# Side-chain replacements in a minibinder for a stress-response A/B barrel protein

The target was a stress-response A/B barrel domain-containing protein from rosids.

Target sequence: MATSGFKHLVVVKFKEDAKVDEILKGLENLVSQIDSVKSFEWGEDNESHEMLRQGFTHAFSMTFENKDAYVSFTGHPLHVEFSAAFTAVIDKIVVMDFTVAAVKSPVVVAP

Starting binder sequence: QSERELLEEVYREIEKIGLDRIDPVSIEFGMAKISQYFENGQYKQARMFAKIFIKNLRKPVANQ

Modelled complex:
């Protein structure tokens, strides 16, 4: 059985007065210092219909080897400090933490 | 014992600051993070988070 990854997915709308560029750079810097984070991506949603995105503006995603790696990440002092400050700059947020259940099968190139 | 006591302690500090001065979303998220730390057995981290969370809520707002 292949070991599944663990994903921490966040969809957020920042408060109007939030310094979003500084927050995101801080998060990028934090992630770069914690080896358990296997990948990190973020983006601003300028594409979806307003009704579909429901006012959320940003998403970011982190991948870990497993849940234990994610739990260790949350307990890292740099993360504790960042996440405590992060509470003050969000207007609304959704957090999804899950073991990856399925992946698309590899594309087989037919001769 | 200590999750309930910590959450009550945090809420009392929020009341001292003024519920009308703090975004309810910030309160909900902060309290949820504390509970998550307890669920993960990270009790020291829960207390550290709570202290920093309250400290950030107390920070003076420029131009208020």
């Amino acid at each position: 059985m292949a070991t599944s990854g663990f994903k921490h997915l966040v969809v957020v709308k920042f408060k109007e007065d939030a310094k979003v560029d500084e927050i995101l750079k801080g998060l990028e810097n934090l992630v770069s210092q914690i080896d358990s984070v296997k990948s990190f991506e973020w983006g601003e949603d300028n594409e979806s219909h307003e009704m579909l995105r429901q006012g959320f503006t940003h998403a970011f995603s982190m991948t870990f080897e497993n849940k234990d790696a994610y739990v260790s990440f949350t307990g890292h002092p740099l993360h504790v400090e960042f996440s405590a400050a992060f509470t003050a700059v969000i207007d609304k947020i959704v957090v999804m933490d899950f073991t990856v259940a399925a992946v698309k099968s590899p594309v087989v190139v037919a001769p | 014992q200590s999750e309930r006591e910590l959450l009550e302690e945090v809420y009392r500090e929020i009341e001292k600051i003024g519920l009308d001065r703090i975004d309810p979303v910030s309160i909900e998220f902060g309290m949820a993070k504390i509970s998550q730390y307890f669920e993960n057995g990270q009790y020291k981290q829960a207390r550290m988070f709570a202290k920093i969370f309250i400290k950030n809520l107390r920070k003076p707002v420029a131009n208020q």

Every structure and binding outcome described here was predicted by computation, not measured.

## Helices 2 and 3 along the target's helical surface

The first variant combined Q36T and Y37S in binder helix 2. Q36 had grazed target Y70 and D97, while Y37 had rested on target T74 and hydrogen-bonded to its backbone. By the model, the variant was far less likely to bind, so the starting design remained the incumbent, the best so far. No reliable bound arrangement emerged. Losing the tyrosine ring was a plausible cause, though the replacements were not tested separately.

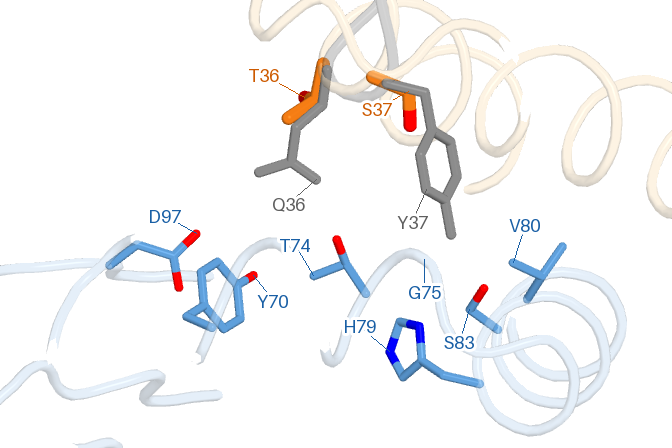
Y37S and Q36T overlaid on the earlier pose, with old side chains gray, new ones orange, and target residues including Y70, T74 and D97 blue. Here and below, any dashes link polar atoms that lie close in one sampled model; the text goes by what most predictions agree on, which may be fewer bonds.

F49L altered a helix 3 residue that had lain against target V80, S83 and A84. It was expected to reduce affinity and was dropped. Leucine still reached V80 and A84 but lost S83, and new contacts along binder helix 2 did not compensate. The broader phenylalanine ring probably covered this patch better.

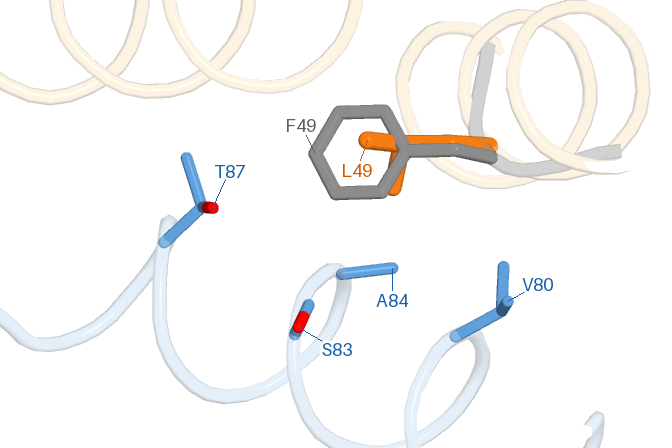
F49L beside target V80, S83, A84 and T87.

Next came Q42S and I52R. Q42, in the loop between helices 2 and 3, had hydrogen-bonded to target T74 and the V71 backbone, and I52 in helix 3 had pressed against target E81 and A84. The pair was predicted to be much less likely to bind and was set aside. The model could not place it with confidence. Arginine might have paired with E81, but perhaps it was too bulky to fit.

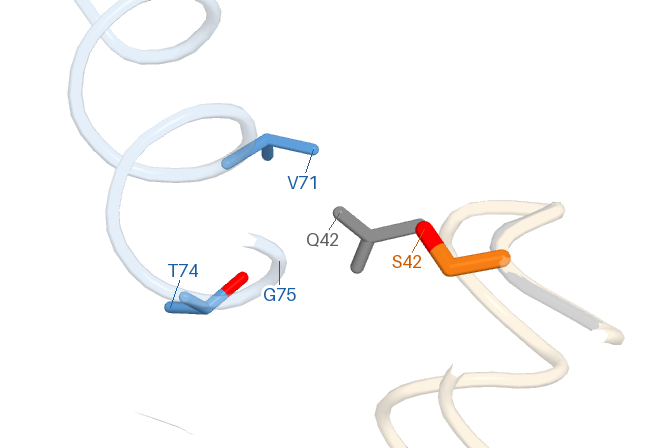
Q42S superimposed on the earlier pose, near target V71, T74 and G75.

I52A shortened that same isoleucine facing target E81 and A84. This replacement was expected to enhance affinity, and the variant became the incumbent. Alanine hardly reached either residue. Elsewhere, binder F29 gained target V95, binder M48 and F49 lost target V80, and binder D23 lost its salt bridge to target K15. A smaller side chain may have let the helices settle more comfortably, even at the price of some contacts.

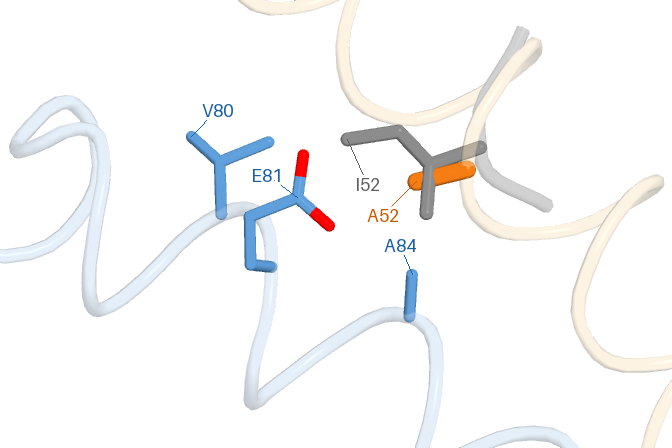
I52A opposite target V80, E81 and A84.

## The binder's phenylalanines

F29V was paired with L57I. F29 in helix 2 had spanned target T87, I90, I93 and V95, and L57 in helix 3 had touched target A88. Predicted affinity was about the same, so the incumbent stayed. Valine kept only T87 and I90, and isoleucine skimmed A88. The D23 salt bridge returned and binder K33 hydrogen-bonded to target T87, possibly offsetting the lost packing.

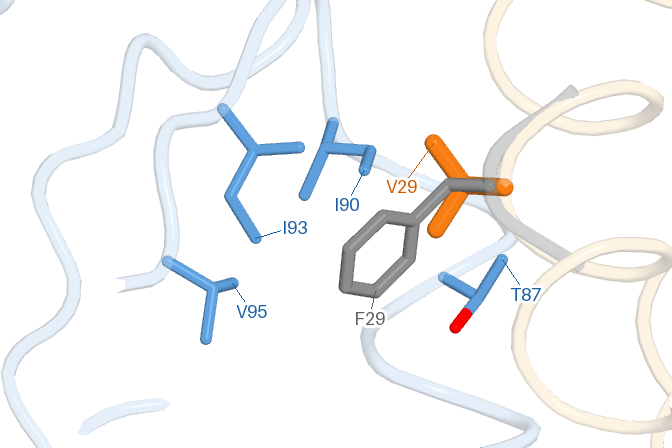
F29V with target T87, I90, I93 and V95.

Another variant joined Q42S to F53M. Q42 had hydrogen-bonded to target V71 and T74, and F53 in helix 3 had leaned on target T87. The model found binding about equally likely, and neither replacement was kept. Serine only brushed V71, and methionine only brushed target A84. Both original side chains thus seemed dispensable, which cast suspicion on I52R in the earlier pairing.

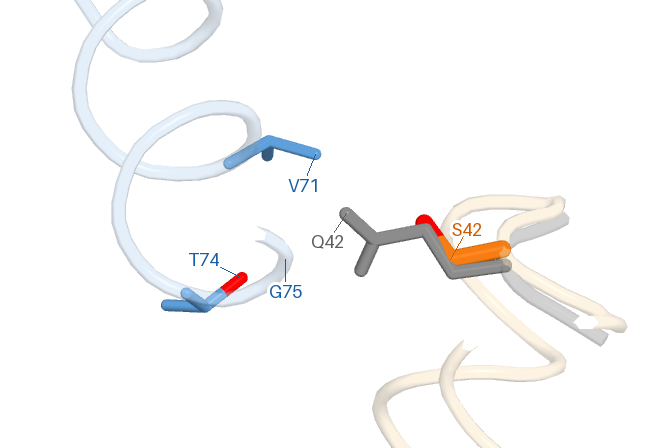
Q42S near target V71, T74 and G75.

F49I exchanged the ring lying on target S83 and A84 for a branched side chain. A large reduction in affinity was expected, and F49 stayed. Isoleucine touched both residues and target V80 as well, so the contacts did not readily explain the result. As with leucine, an aliphatic group may have been a poor substitute for a flat ring.

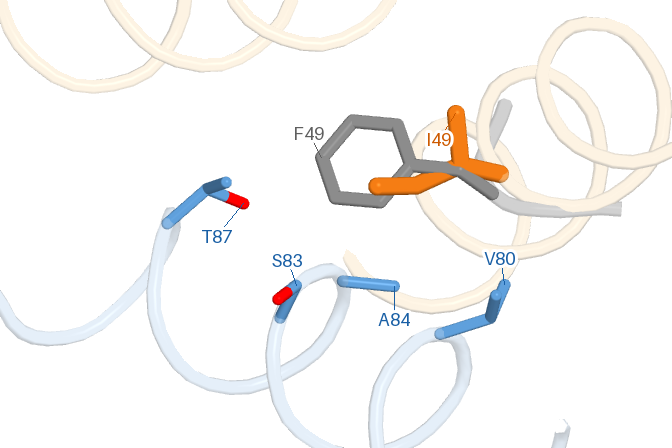
F49I against target V80, S83, A84 and T87.

F49K and A52V together changed the ring on target S83 and A84 and the alanine near target E81 and A84. Binding became far less likely, by the model, and the incumbent stood. There was no dependable pose to inspect. Burying a lysine charge would probably have been costly, and valine may have restored crowding at position 52.

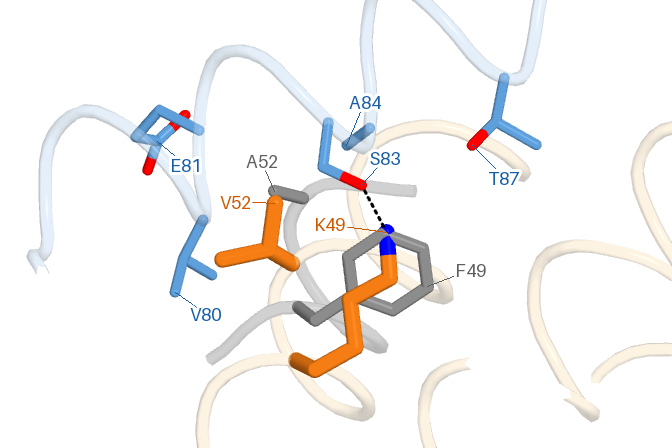
F49K and A52V with target V80, E81, S83 and A84.

## Polar contacts and the binder's C-terminal end

Q36Y and N56Y introduced a tyrosine into each of helices 2 and 3. Q36 had scarcely reached target Y70 and D97, whereas N56 had sat against target A85. The combination was expected to reduce affinity and was not retained. Yet binder Y36 now met Y70, and binder Y56 covered target E81, A84 and A85, with a hydrogen bond to E81. These contacts did not explain the decline, a reminder that touching more of the target need not help.

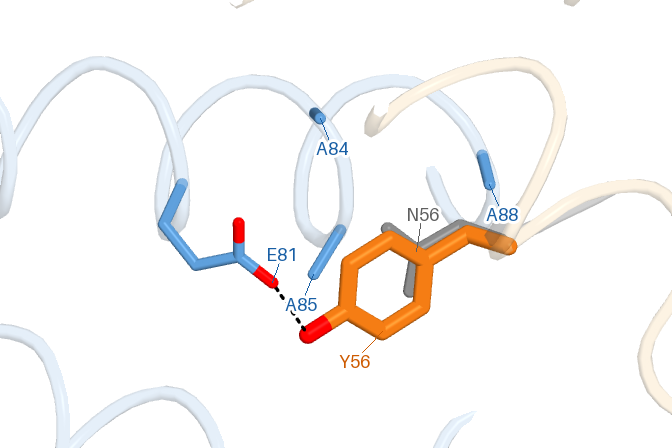
N56Y alongside target E81, A84, A85 and A88.

Y37F removed the hydroxyl from the tyrosine bonded to the target T74 backbone, while N56S shortened the residue on target A85. Expected affinity hardly moved, leaving the incumbent in place. Phenylalanine lost the hydrogen bond but lay against target T74 and V80, and serine made only glancing contacts. The ring at position 37 therefore seemed more important than its hydroxyl.

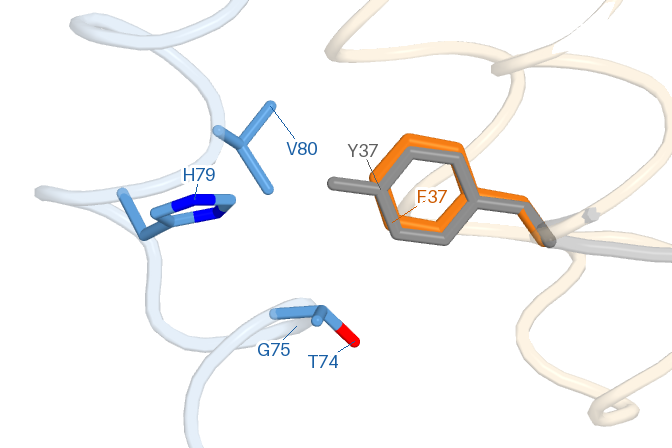
Y37F beside target T74, G75, H79 and V80.

Near the binder's C-terminus, P60V came with Q64V. P60 in helix 3 had made no lasting target contact, and the terminal Q64 had grazed target K19. The model rated this variant more likely to bind, and both replacements entered the incumbent. V60 lightly touched target K15, A88 and V89, and V64 brushed target D17. Binder S26 gained packing against A88, while binder Q42 lost its bond to target T74. Because proline lacks the backbone NH that helices use for hydrogen bonding, its removal may have steadied helix 3, although neither replacement was isolated.

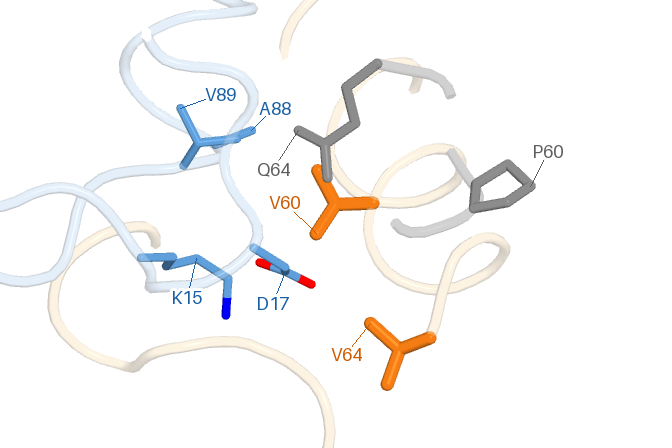
P60V and Q64V near target K15, D17, A88 and V89, with the old binder overlaid on the new pose.

## Hydrogen bonds to the target's backbone

S26N was tested with F53N. S26 in helix 2 had bonded to the backbone of target T87 and I90 and touched target A88, and F53 had rested on T87. No clear change in affinity was predicted, and the pair was not adopted. N26 preserved those bonds and added one to target K15, but N53 made little contact and binder V25 lost target I90 and D91. Gains and losses may have cancelled.

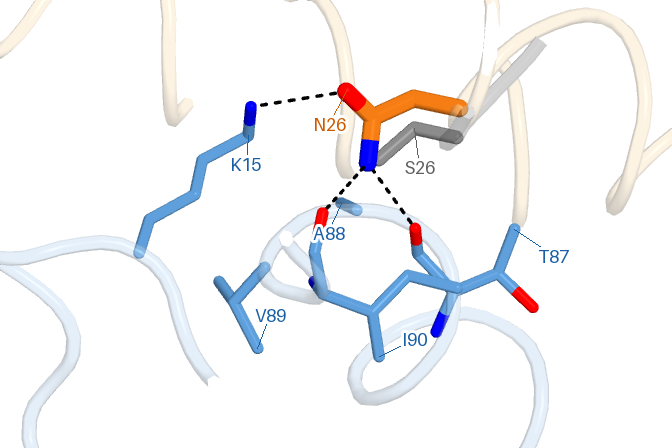
S26N among target K15, T87, A88 and I90.

Y37Q and F49D replaced the rings on target T74 and on target S83 and A84, respectively. This variant was much less likely to bind, by the model, and was discarded. No trustworthy complex was obtained. Both rings had given way to polar groups, and shielding a charged aspartate from water was probably especially unfavorable.

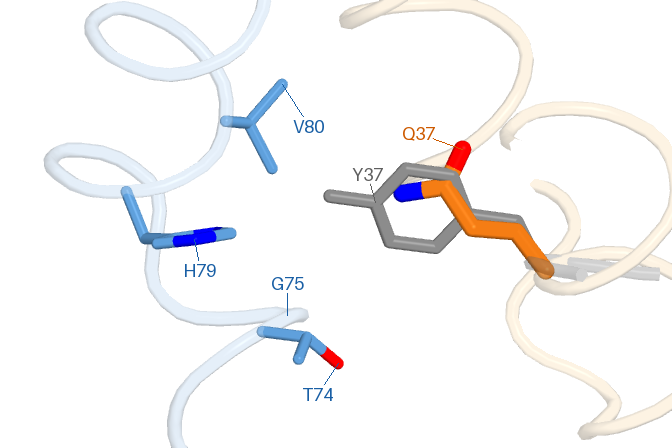
Y37Q laid onto the earlier pose, with target T74, G75, H79 and V80.

Q42L changed the loop glutamine that still hydrogen-bonded to the target V71 backbone. Affinity was expected to stay about level, so glutamine remained. Leucine nestled against V71 instead, suggesting that nonpolar contact could stand in for the bond, or that the bond had contributed little.

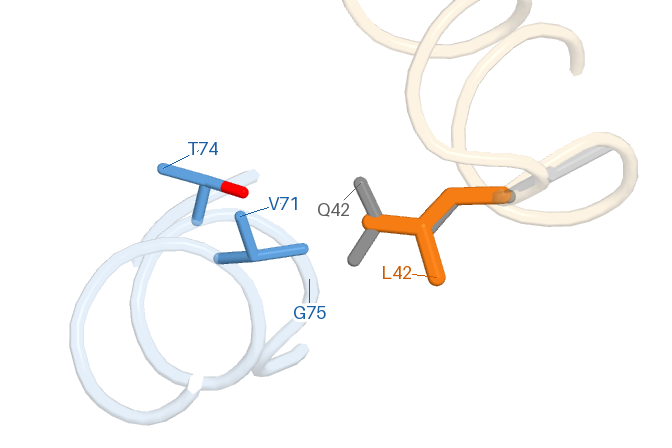
Q42L next to target V71, T74 and G75.

## Around the target's acidic residues and T74

Q36R and A52H enlarged two residues with only faint contacts, Q36 to target Y70 and D97, and A52 to target E81 and A84. Together they were expected to reduce affinity, and neither was carried forward. Arginine nevertheless formed a salt bridge with D97, and histidine pressed against E81. Renewed bulk at position 52 was a plausible cause, consistent with the advantage of alanine over isoleucine, but a cost from arginine could not be excluded.

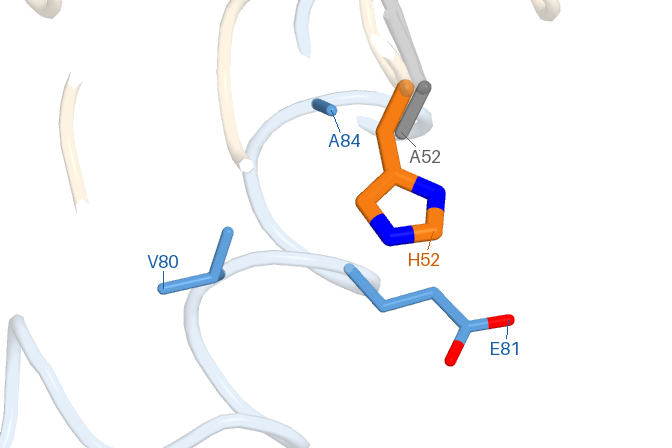
A52H facing target V80, E81 and A84.

Q36E put an acid in place of the glutamine that skimmed target Y70 and D97. By the model, binding was about as likely as before, and the incumbent was unchanged. Glutamate lay near the like charge of D97 without an evident penalty, perhaps because water screened the charges at this loosely engaged position.

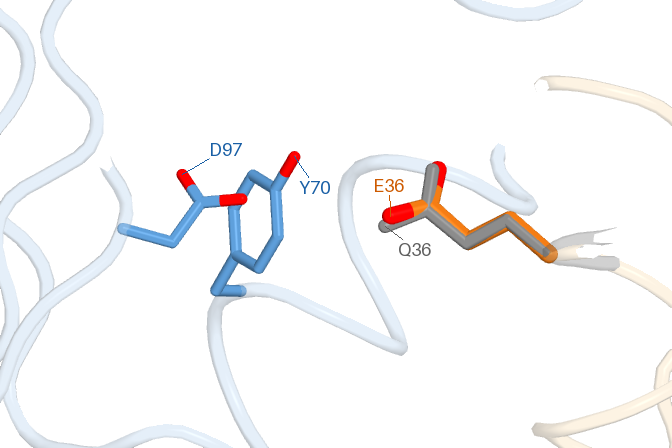
Q36E near target Y70 and D97.

D23S was combined with V64Q, which restored the original terminal residue. In the incumbent, D23 in the loop before helix 2 had sat near the similarly charged target D91, and V64 had brushed target D17. The pair was expected to enhance affinity and became the incumbent. S23 hydrogen-bonded to the target I90 backbone, binder V25 gained target K92, and binder S26 added a bond to the target A88 backbone. Q64 only grazed target K15 and D17. Trading repulsion for a hydrogen bond seemed the likeliest explanation, though D23S was not tested alone.

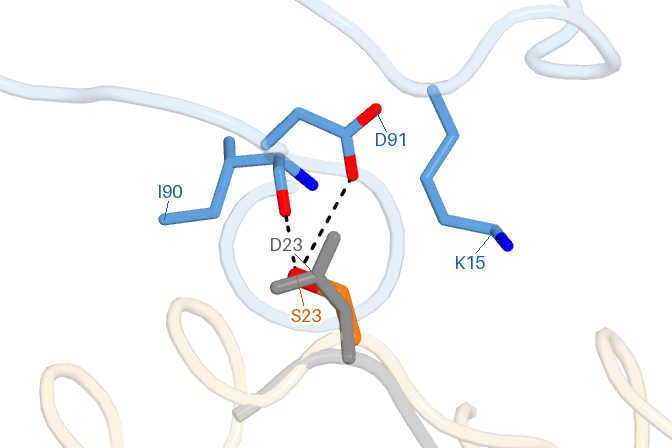
D23S beside target K15, I90 and D91.

Y37W enlarged the ring that lay on target T74 and bonded to its backbone. Predicted affinity was essentially unchanged, and tyrosine stayed. Tryptophan kept the backbone bond and rested on target V80, while binder M48 gained V80 and binder F49 gained target T87. Position 37 appeared to accept different aromatic side chains.

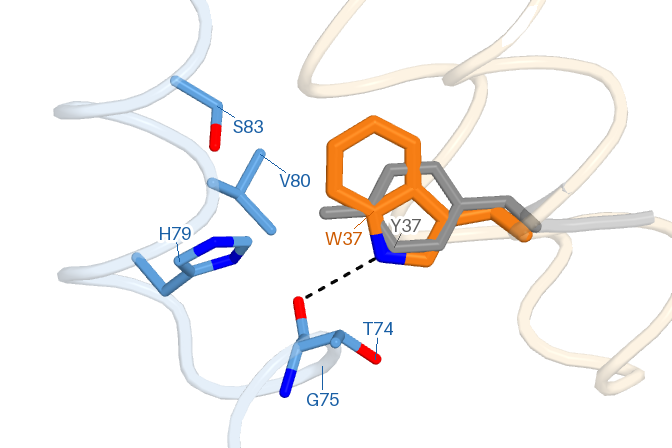
Y37W with target T74, H79, V80 and S83.

## The interface as a whole

The best design carried D23S, I52A and P60V. By the model, it was far more likely to bind than the starting design, and its interface was predicted with confidence.

Final binder sequence: QSERELLEEVYREIEKIGLDRISPVSIEFGMAKISQYFENGQYKQARMFAKAFIKNLRKVVANQ

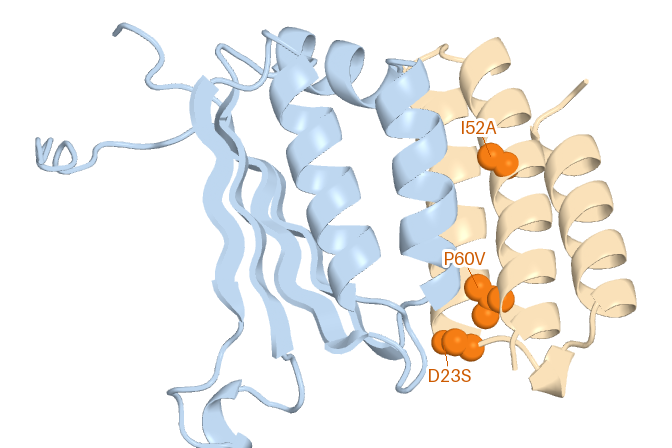
The final complex, with the target pale blue, the binder pale orange, and the side chains changed by D23S, I52A and P60V as orange spheres.

The predictions favored a binder with aromatic rings on the target's helical surface. The clearest preference was for phenylalanine at binder position 49, over target S83 and A84, where even leucine and isoleucine fell short. Position 37, near target T74, accepted tyrosine, phenylalanine or tryptophan. Every variant with a nonaromatic polar or charged residue at either site fared far worse, although each carried a second replacement. Position 52 did best as a small alanine, making bulk opposite target E81 something to avoid.

Around target T87 to V95, the favored design used serines at binder positions 23 and 26 to bond to the target backbone, with binder V25 and F29 supplying nonpolar packing. Paired replacements suggested avoiding an acid at position 23 and a proline at position 60. Binder positions 29, 42, 53 and 57 tolerated change, while variants that added contacts through larger side chains at positions 36 and 56 brought no predicted benefit.